The surface that this nanobody covered on its target, a DUF6233 domain-containing protein from Streptomyces, was made largely of loops, bordered by strand and helix. It offered exposed hydrophobic side chains, accessible backbone and a few charges. All structures and binding effects described here were computed, not measured.

Target sequence: MTPARAASRPRGRRCWRRTGRWRWLRWQLGQVQKRIRDLEEQERAALRWKIQPKTPTSAALLHRGDCGLYQAQIGFIDQDYALVAVTMPDIELCEACRPDIGLGQE

Starting nanobody: QVQLQESGGGLVQAGGSLRLSCAASRSLSGFFFLNWYRQPPGMQRELVATITGDGSTNYADSVKGRFTISRDRARNTVYLQMNSLKPEDTGVYYCNAEEFDIGDRRIYDYWGQGTQVTVSS

Predicted complex (target, then binder):
């Protein structure tokens, strides 16, 4: 096979170079695909909110889904649930990401 | 109104495995967070793993790839599978469940009594 379209000029010793370039290109494709998945996850997180669980020493915190201080990808809630959460005394609002602004609660 | 009981702790050599169980006195289907915490000797209690009602999981960086949280809904039990254990994993492990009551607008949290895990070198 030769194929490789990444190298359009196959020749004997160039075949092994193209095979090596093919492995490098596959590795790069994997990195790009991972980056695409990460960006899609980040975009979906930005459309939602999330709750950081309370601890024995702290209240639960509401964050925007893309909060820079609380980057865990868990505890996501939709806007309707977030509107309830901002009314709950047991949930505090993250001062860094200001999830109340995104809900029109200024 | 739920009681949590941990089990499965003990003494294990470094590199070994343990599976912790947390049995609940009733269904956990209404709980937003189900957590495992640990308290190393002389230190504060720290979050180790979380599973939410939708099955999403999150782990502390120090245990990622080694620990797995899971649940058995039929048995009302949460598990922590701990592999490749290290001496720094030594501590008391606590099960915790957080119930978000929308009607009361309150968070109710429940804790087990803890189970000791000791990892020797």
């Amino acid at each position: 096979m030769t194929p490789a379209r990444a190298a359009s000029r196959p020749r004997g010793r160039r075949c092994w170079r193209r095979t090596g370039r093919w492995r490098w290109l596959r590795w790069q494709l994997g990195q790009v695909q991972k980056r695409i998945r990460d960006l899609e996850e980040q975009e979906r997180a930005a459309l939602r909110w999330k709750i950081q669980p309370k601890t024995p020493t702290s209240a639960a915190l509401l964050h925007r889904g893309d909060c820079g201080l609380y980057q865990a990808q868990i505890g996501f809630i939709d806007q309707d649930y977030a509107l309830v959460a901002v009314t709950m005394p047991d949930i505090e609002l993250c001062e860094a990401c200001r999830p109340d602004i995104g809900l029109g609660q200024e | 109104q739920v009681q949590l009981q941990e089990s499965g702790g003990g003494l294990v050599q470094a590199g070994g495995s343990l599976r912790l169980s947390c049995a609940a006195s009733r269904s956990l289907s209404g709980f937003f967070f189900l957590n495992w915490y640990r308290q190393p000797p002389g230190m504060q209690r720290e979050l180790v793993a979380t599973i939410t009602g939708d099955g999403s999981t999150n782990y502390a960086d120090s245990v990622k790839g080694r620990f797995t949280i899971s649940r058995d809904r039929a048995r009302n039990t949460v598990y922590l599978q701990m592999n490749s254990l290290k001496p720094e994993d030594t501590g008391v492990y606590y099960c915790n469940a957080e119930e978000f009551d929308i009607g009361d607008r309150r968070i109710y949290d429940y804790w087990g009594q803890g189970t000791q895990v000791t990892v020797s070198s």

Residues are numbered sequentially along each chain, not by an antibody scheme. At the start, the binder's CDR1 lay over target Ile51 and Gly75, CDR2 gathered around target Ile74, and CDR3 reached from target Lys54 to the helix bearing Tyr81 and Val84.

The first mutant, F32L, replaced a CDR1 phenylalanine that rested on target Ile51, Gly75 and Ile77. Put simply, the edit was predicted to make the binder hold the target less tightly. The complex could not be modelled with confidence, so the leucine's contacts were unknown.

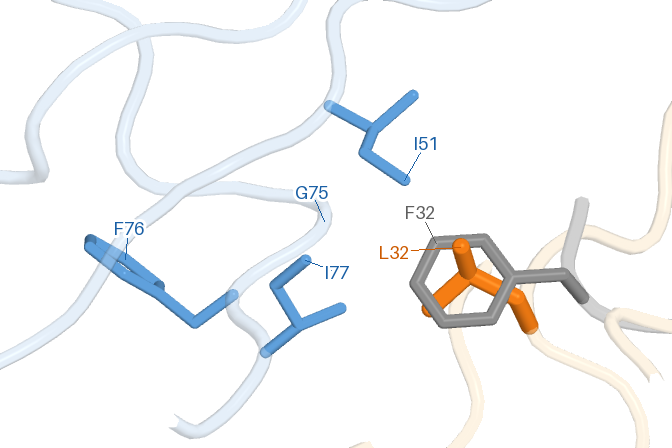
F32L near target Ile51, Gly75, Phe76 and Ile77, with the old side chain in gray, the new one in orange and target residues in blue. In every panel, a dashed line is a polar contact in that particular model; only those that persist from model to model count as bonds in the text.

S56I changed a CDR2 serine that touched target Ile74. Predicted affinity fell sharply. Again there was no reliable pose to explain the result, although a side chain branching so close to the backbone may have been awkward in this loop.

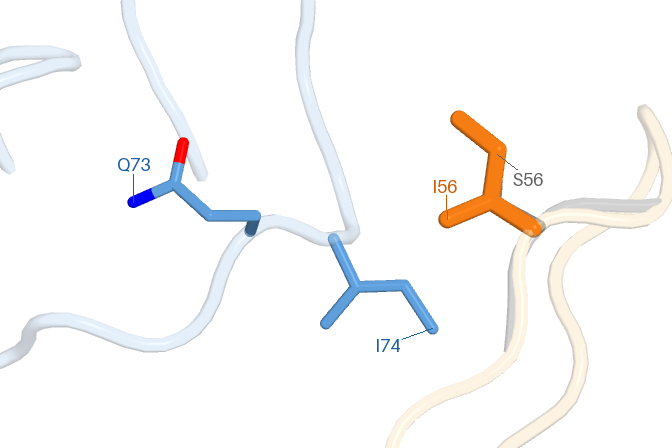
S56I, laid onto the earlier design's pose, near target Gln73 and Ile74.

T52D put aspartate in place of a CDR2 threonine that also lay against target Ile74. Set against the starting design, this mutant was a far stronger predicted binder, and it became the current lead. Asp52 kept the Ile74 contact, reached target Gly75 and hydrogen-bonded to its backbone. A carboxylate is a good partner for an exposed backbone amide, and this probably outweighed losses elsewhere, including the bond from binder Glu98 to the backbone of target Lys54.

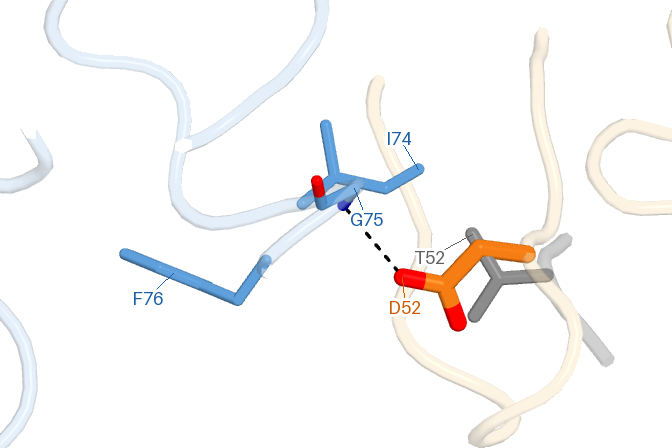
T52D beside target Ile74, Gly75 and Phe76.

In CDR3, F100M exchanged a ring that sat against target Ile51 and Tyr81 for a flexible chain. The edit loosened the modelled binding. Methionine still met target Ile51 but touched Met88 instead of Tyr81, and it may have filled this hydrophobic space less well than the rigid ring.

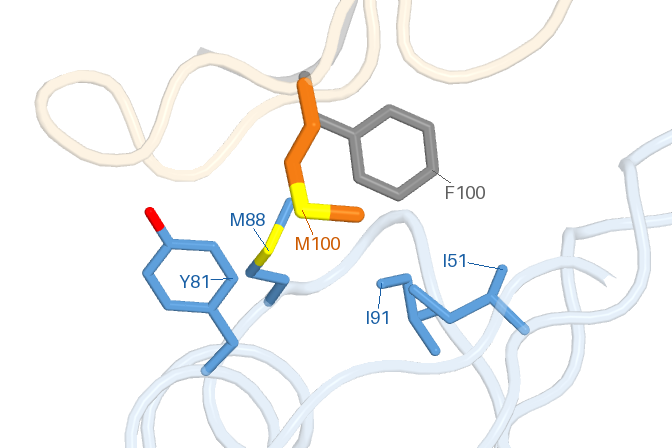
F100M among target Ile51, Tyr81, Met88 and Ile91.

F32Y added a hydroxyl to the binder ring lying on target Ile51, Gly75 and Ile77. Computed affinity dropped steeply. Tyrosine hydrogen-bonded to the backbone of target Gly75 and Phe76 but left Ile51, and binder Phe100 lost target Tyr81. The new bonds apparently came at the expense of more valuable hydrophobic packing.

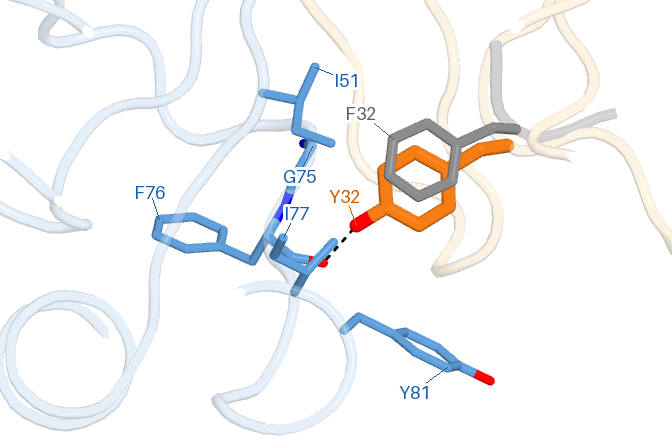
F32Y with target Ile51, Gly75, Phe76, Ile77 and Tyr81.

I107K placed a positive charge in CDR3, where isoleucine had touched target Asp90 and Ile91 and made a backbone hydrogen bond to Asp90. Compared with the current lead, the mutant was a weaker predicted binder. Lysine stayed against Asp90 but lost both that bond and Ile91. It also came close to target Lys54, whose like charge probably added to the cost.

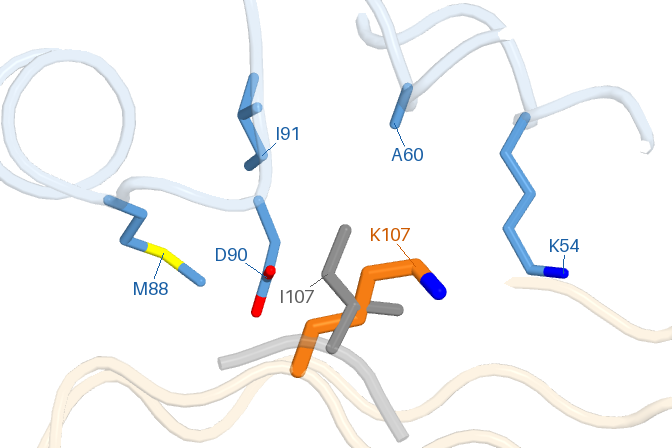
I107K near target Lys54, Asp90 and Ile91.

N58R lengthened a CDR2 side chain that leaned on target Ile74. In the prediction, this made the nanobody stick less tightly. Arginine kept Ile74 and also reached target Ala72, so the contacts alone did not explain the decline.

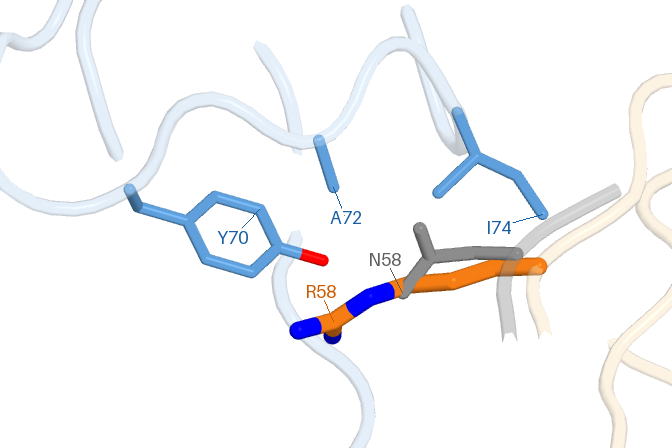
N58R beside target Tyr70, Ala72 and Ile74.

S56L returned to the binder serine next to target Ile74. Predicted affinity went up, and the edit joined T52D in the current lead. Leucine touched both Ile74 and Phe76 of the target, probably burying more nonpolar surface. It branches farther from the backbone than isoleucine, which might explain the contrast with S56I, though that edit had been made before Asp52 was present.

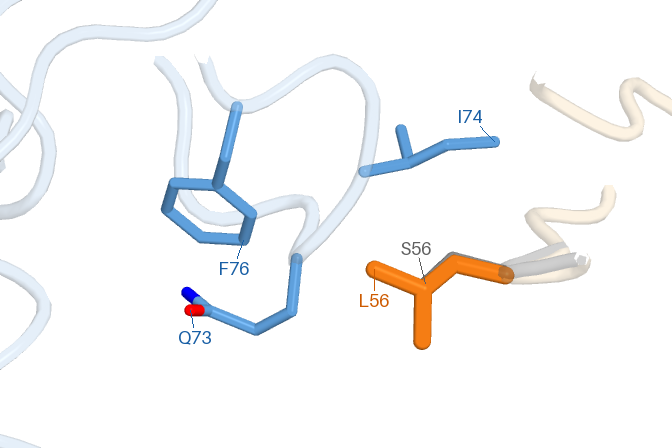
S56L beside target Gln73, Ile74 and Phe76.

R105I removed a CDR3 arginine that hydrogen-bonded to target Thr87 and lay against Met88. This mutant was computed to be a weaker binder than the current lead. Isoleucine preserved the Met88 contact but had no polar group for Thr87, suggesting that the arginine's polar end was useful.

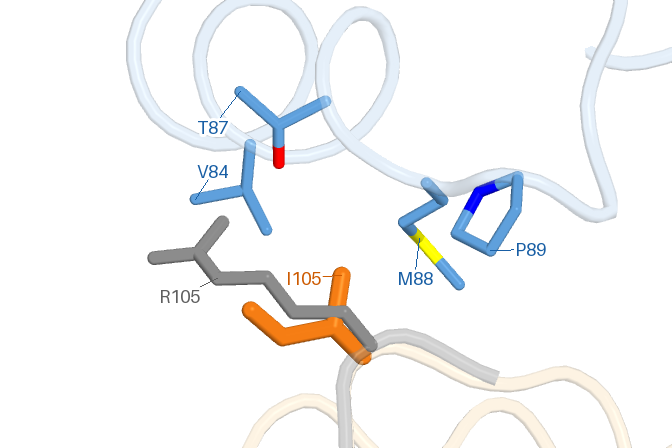
R105I near target Val84, Thr87, Met88 and Pro89.

F32V shrank the CDR1 residue covering target Ile51, Gly75 and Ile77. The edit left the binder with a much looser predicted grip. Valine made no lasting contact, and binder Tyr37 lost its hold on target Lys54 and Pro56. A salt bridge appeared between binder Asp54 and target Arg48, suggesting that the nanobody had shifted without recovering what the ring supplied.

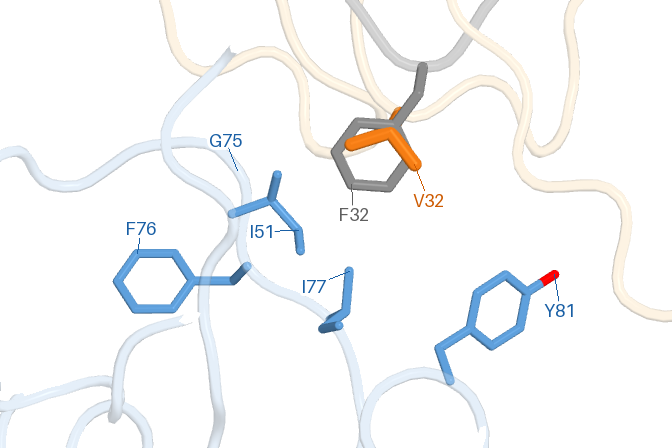
F32V with target Ile51, Gly75, Ile77 and Tyr81.

E98Q neutralized a CDR3 glutamate that by then only grazed target Pro53 and Lys54. Modelled affinity rose, and the edit was carried forward with T52D and S56L. Glutamine settled against Lys54 and hydrogen-bonded to its backbone, while binder Arg105 gained packing against target Thr87. An acid might seem the natural neighbour for a lysine, but the useful partner here appeared to be the backbone, to which an amide can donate a hydrogen bond as a carboxylate cannot.

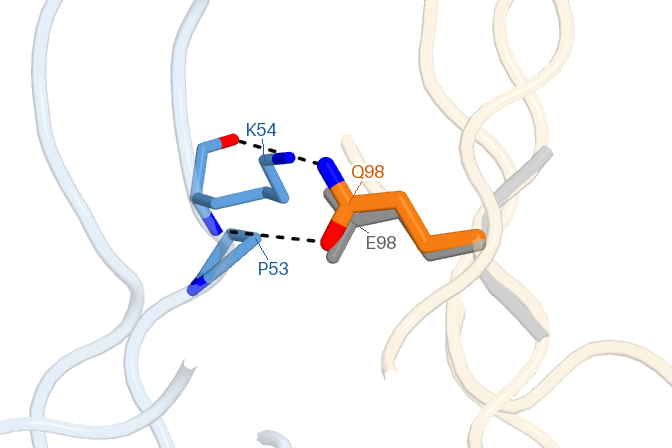
E98Q beside target Pro53 and Lys54.

F32V was then made in the Gln98 background, where binder Phe32 touched target Ile51, Gly75, Ile77 and Tyr81. Set against the current lead, the mutant was a roughly equivalent predicted binder and was not kept. Valine again had no stable partner, but this time binder Phe31 moved onto target Ile51, Gly75 and Ile77. The neighbouring ring seemed to stand in for the missing one, which could explain why the same edit fared so differently in two backgrounds.

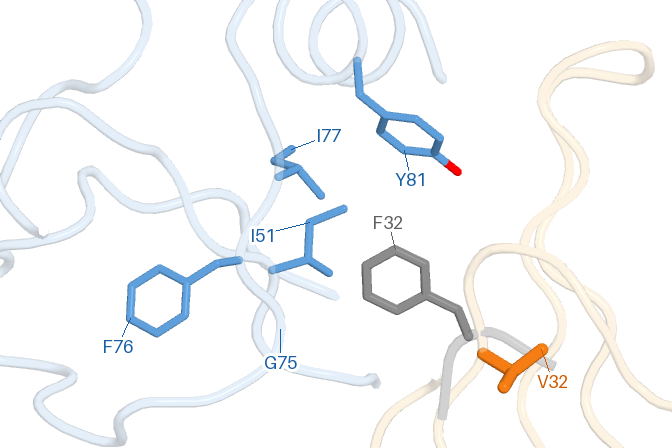
F32V in the Gln98 background, with target Ile51, Gly75, Ile77 and Tyr81.

F32I put a somewhat larger aliphatic residue in place of the same ring. The predicted effect was a less tight hold on the target. Of the ring's former partners, isoleucine retained only Ile51, and binder Phe31 did not step in. New contacts from binder Phe100 to target Ala85 and Met88 apparently could not make up the difference.

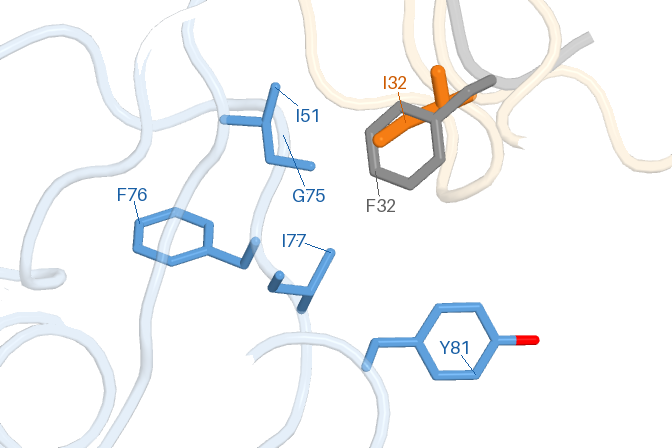
F32I with target Ile51, Gly75, Ile77 and Tyr81.

F33T altered the next CDR1 ring, which rested on target Ile51, Pro53 and Gly75. Expected affinity went down. Threonine merely brushed Pro53, and binder Phe32 gave up target Gly75 and Ile77 as Phe31 moved onto them. This reshuffling probably left the space around Pro53 poorly filled.

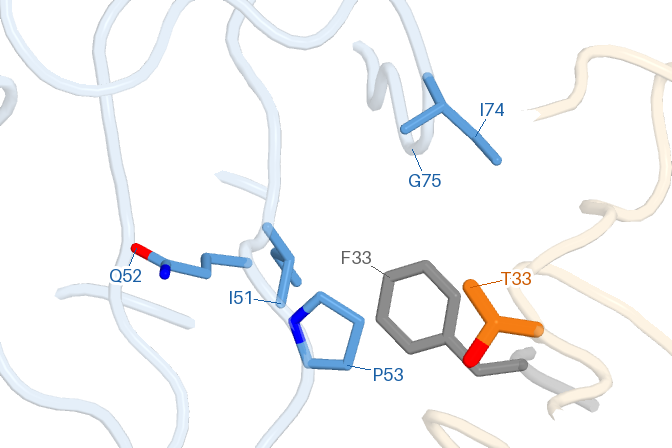
F33T near target Ile51, Gln52, Pro53 and Gly75.

L56F introduced a ring where the binder's leucine touched target Ile74 and Phe76. The mutant was about equal to the current lead in predicted binding, and leucine stayed. Phenylalanine contacted Ile74 but not Phe76, so its extra bulk seemed to buy nothing.

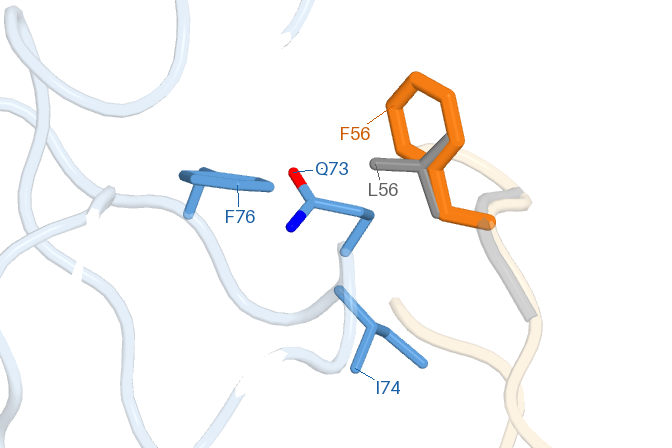
L56F beside target Gln73, Ile74 and Phe76.

T57D gave a negative charge to a CDR2 position that only skimmed target Gln73 and Ile74. The nanobody was predicted to stick much as before, and the edit was not retained. Aspartate made only glancing contact with Ile74, consistent with a position at the margin of the interface.

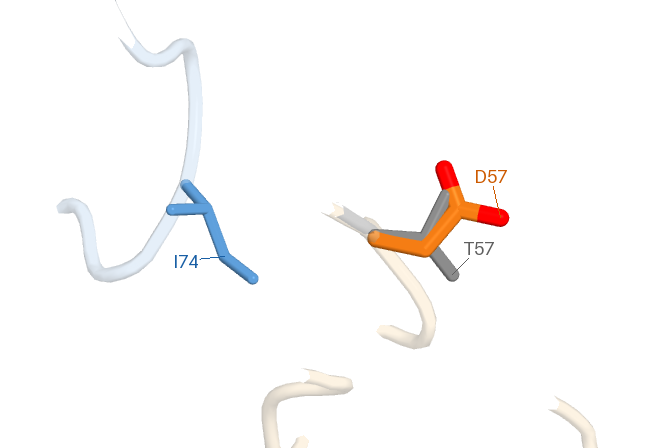
T57D near target Ile74.

F33L substituted leucine for the binder ring on target Ile51, Pro53 and Gly75. Predicted affinity fell a long way. Leucine held only Pro53, and in the framework Arg45 replaced Tyr37 against target Pro56. As with threonine, the smaller residue seemed unable to span the site, although the contacts did not clearly show why leucine cost more.

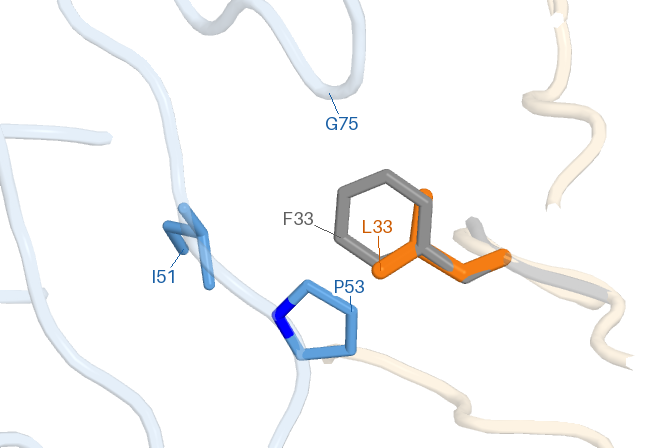
F33L, with the old binder laid onto the new pose, near target Ile51, Pro53 and Gly75.

I107E put an acid where the binder's isoleucine touched target Lys54, Asp90 and Ile91. Relative to the current lead, this was a weaker binder in the model. Glutamate kept the backbone hydrogen bond to Asp90 and formed a salt bridge with Lys54, but it lost Ile91 and brought its charge close to that of Asp90. With opposite target charges flanking this position, either charge on the binder probably met some repulsion while giving up hydrophobic contact.

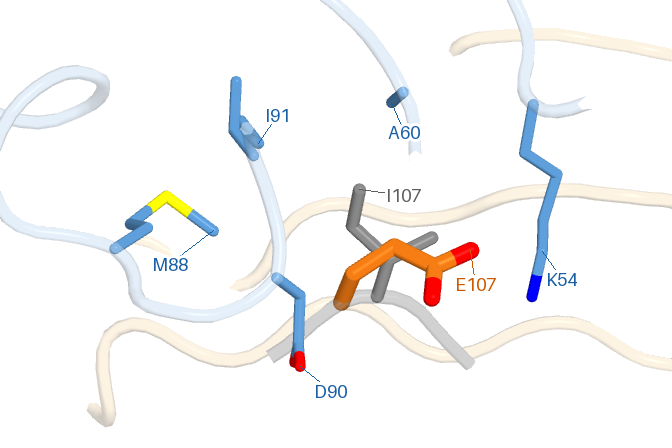
I107E near target Lys54, Asp90 and Ile91.

D101E lengthened a CDR3 aspartate that had only slight contact with target Met88. Put simply, the edit left predicted binding about where it was, and it was not adopted. Glutamate found no consistent partner on the target, which fitted a position contributing little directly.

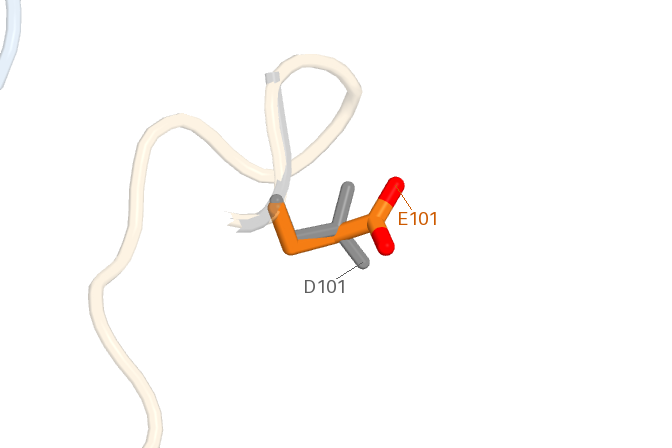
D101E, with no target residue close enough to be drawn.

The best design overall carried T52D, S56L and E98Q. It was predicted to bind far better than the starting nanobody, and its interface was modelled with confidence.

Final nanobody: QVQLQESGGGLVQAGGSLRLSCAASRSLSGFFFLNWYRQPPGMQRELVATIDGDGLTNYADSVKGRFTISRDRARNTVYLQMNSLKPEDTGVYYCNAQEFDIGDRRIYDYWGQGTQVTVSS

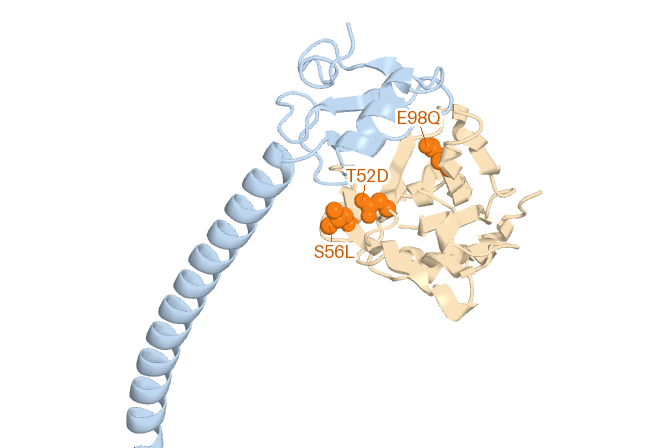
The whole final complex, with the target in pale blue, the binder in pale orange and the side chains changed by T52D, S56L and E98Q as orange spheres.

Taken together, the predictions favored phenylalanine at binder positions 32, 33 and 100, covering the hydrophobic surface around target Ile51. Around target Ile74, they favored aspartate at binder position 52, bonded to the Gly75 backbone, and leucine or phenylalanine at 56. Near target Lys54, they preferred neutral glutamine at binder position 98 to bond with the backbone, and uncharged isoleucine at 107 to reach target Ile91. Arginine at 105, bonded to target Thr87, did better than isoleucine, while the peripheral positions 57 and 101 tolerated the edits tried.

The changes to avoid, by the same predictions, were either charge at binder position 107, arginine at 58, tyrosine at 32 and, at least in the starting background, isoleucine at 56. Replacing the central rings with nonaromatic side chains was also disfavored, and was tolerated only when a neighbouring ring took over most of the lost contacts. New polar bonds tended to help when they engaged the target's loop backbone while leaving the main hydrophobic packing in place.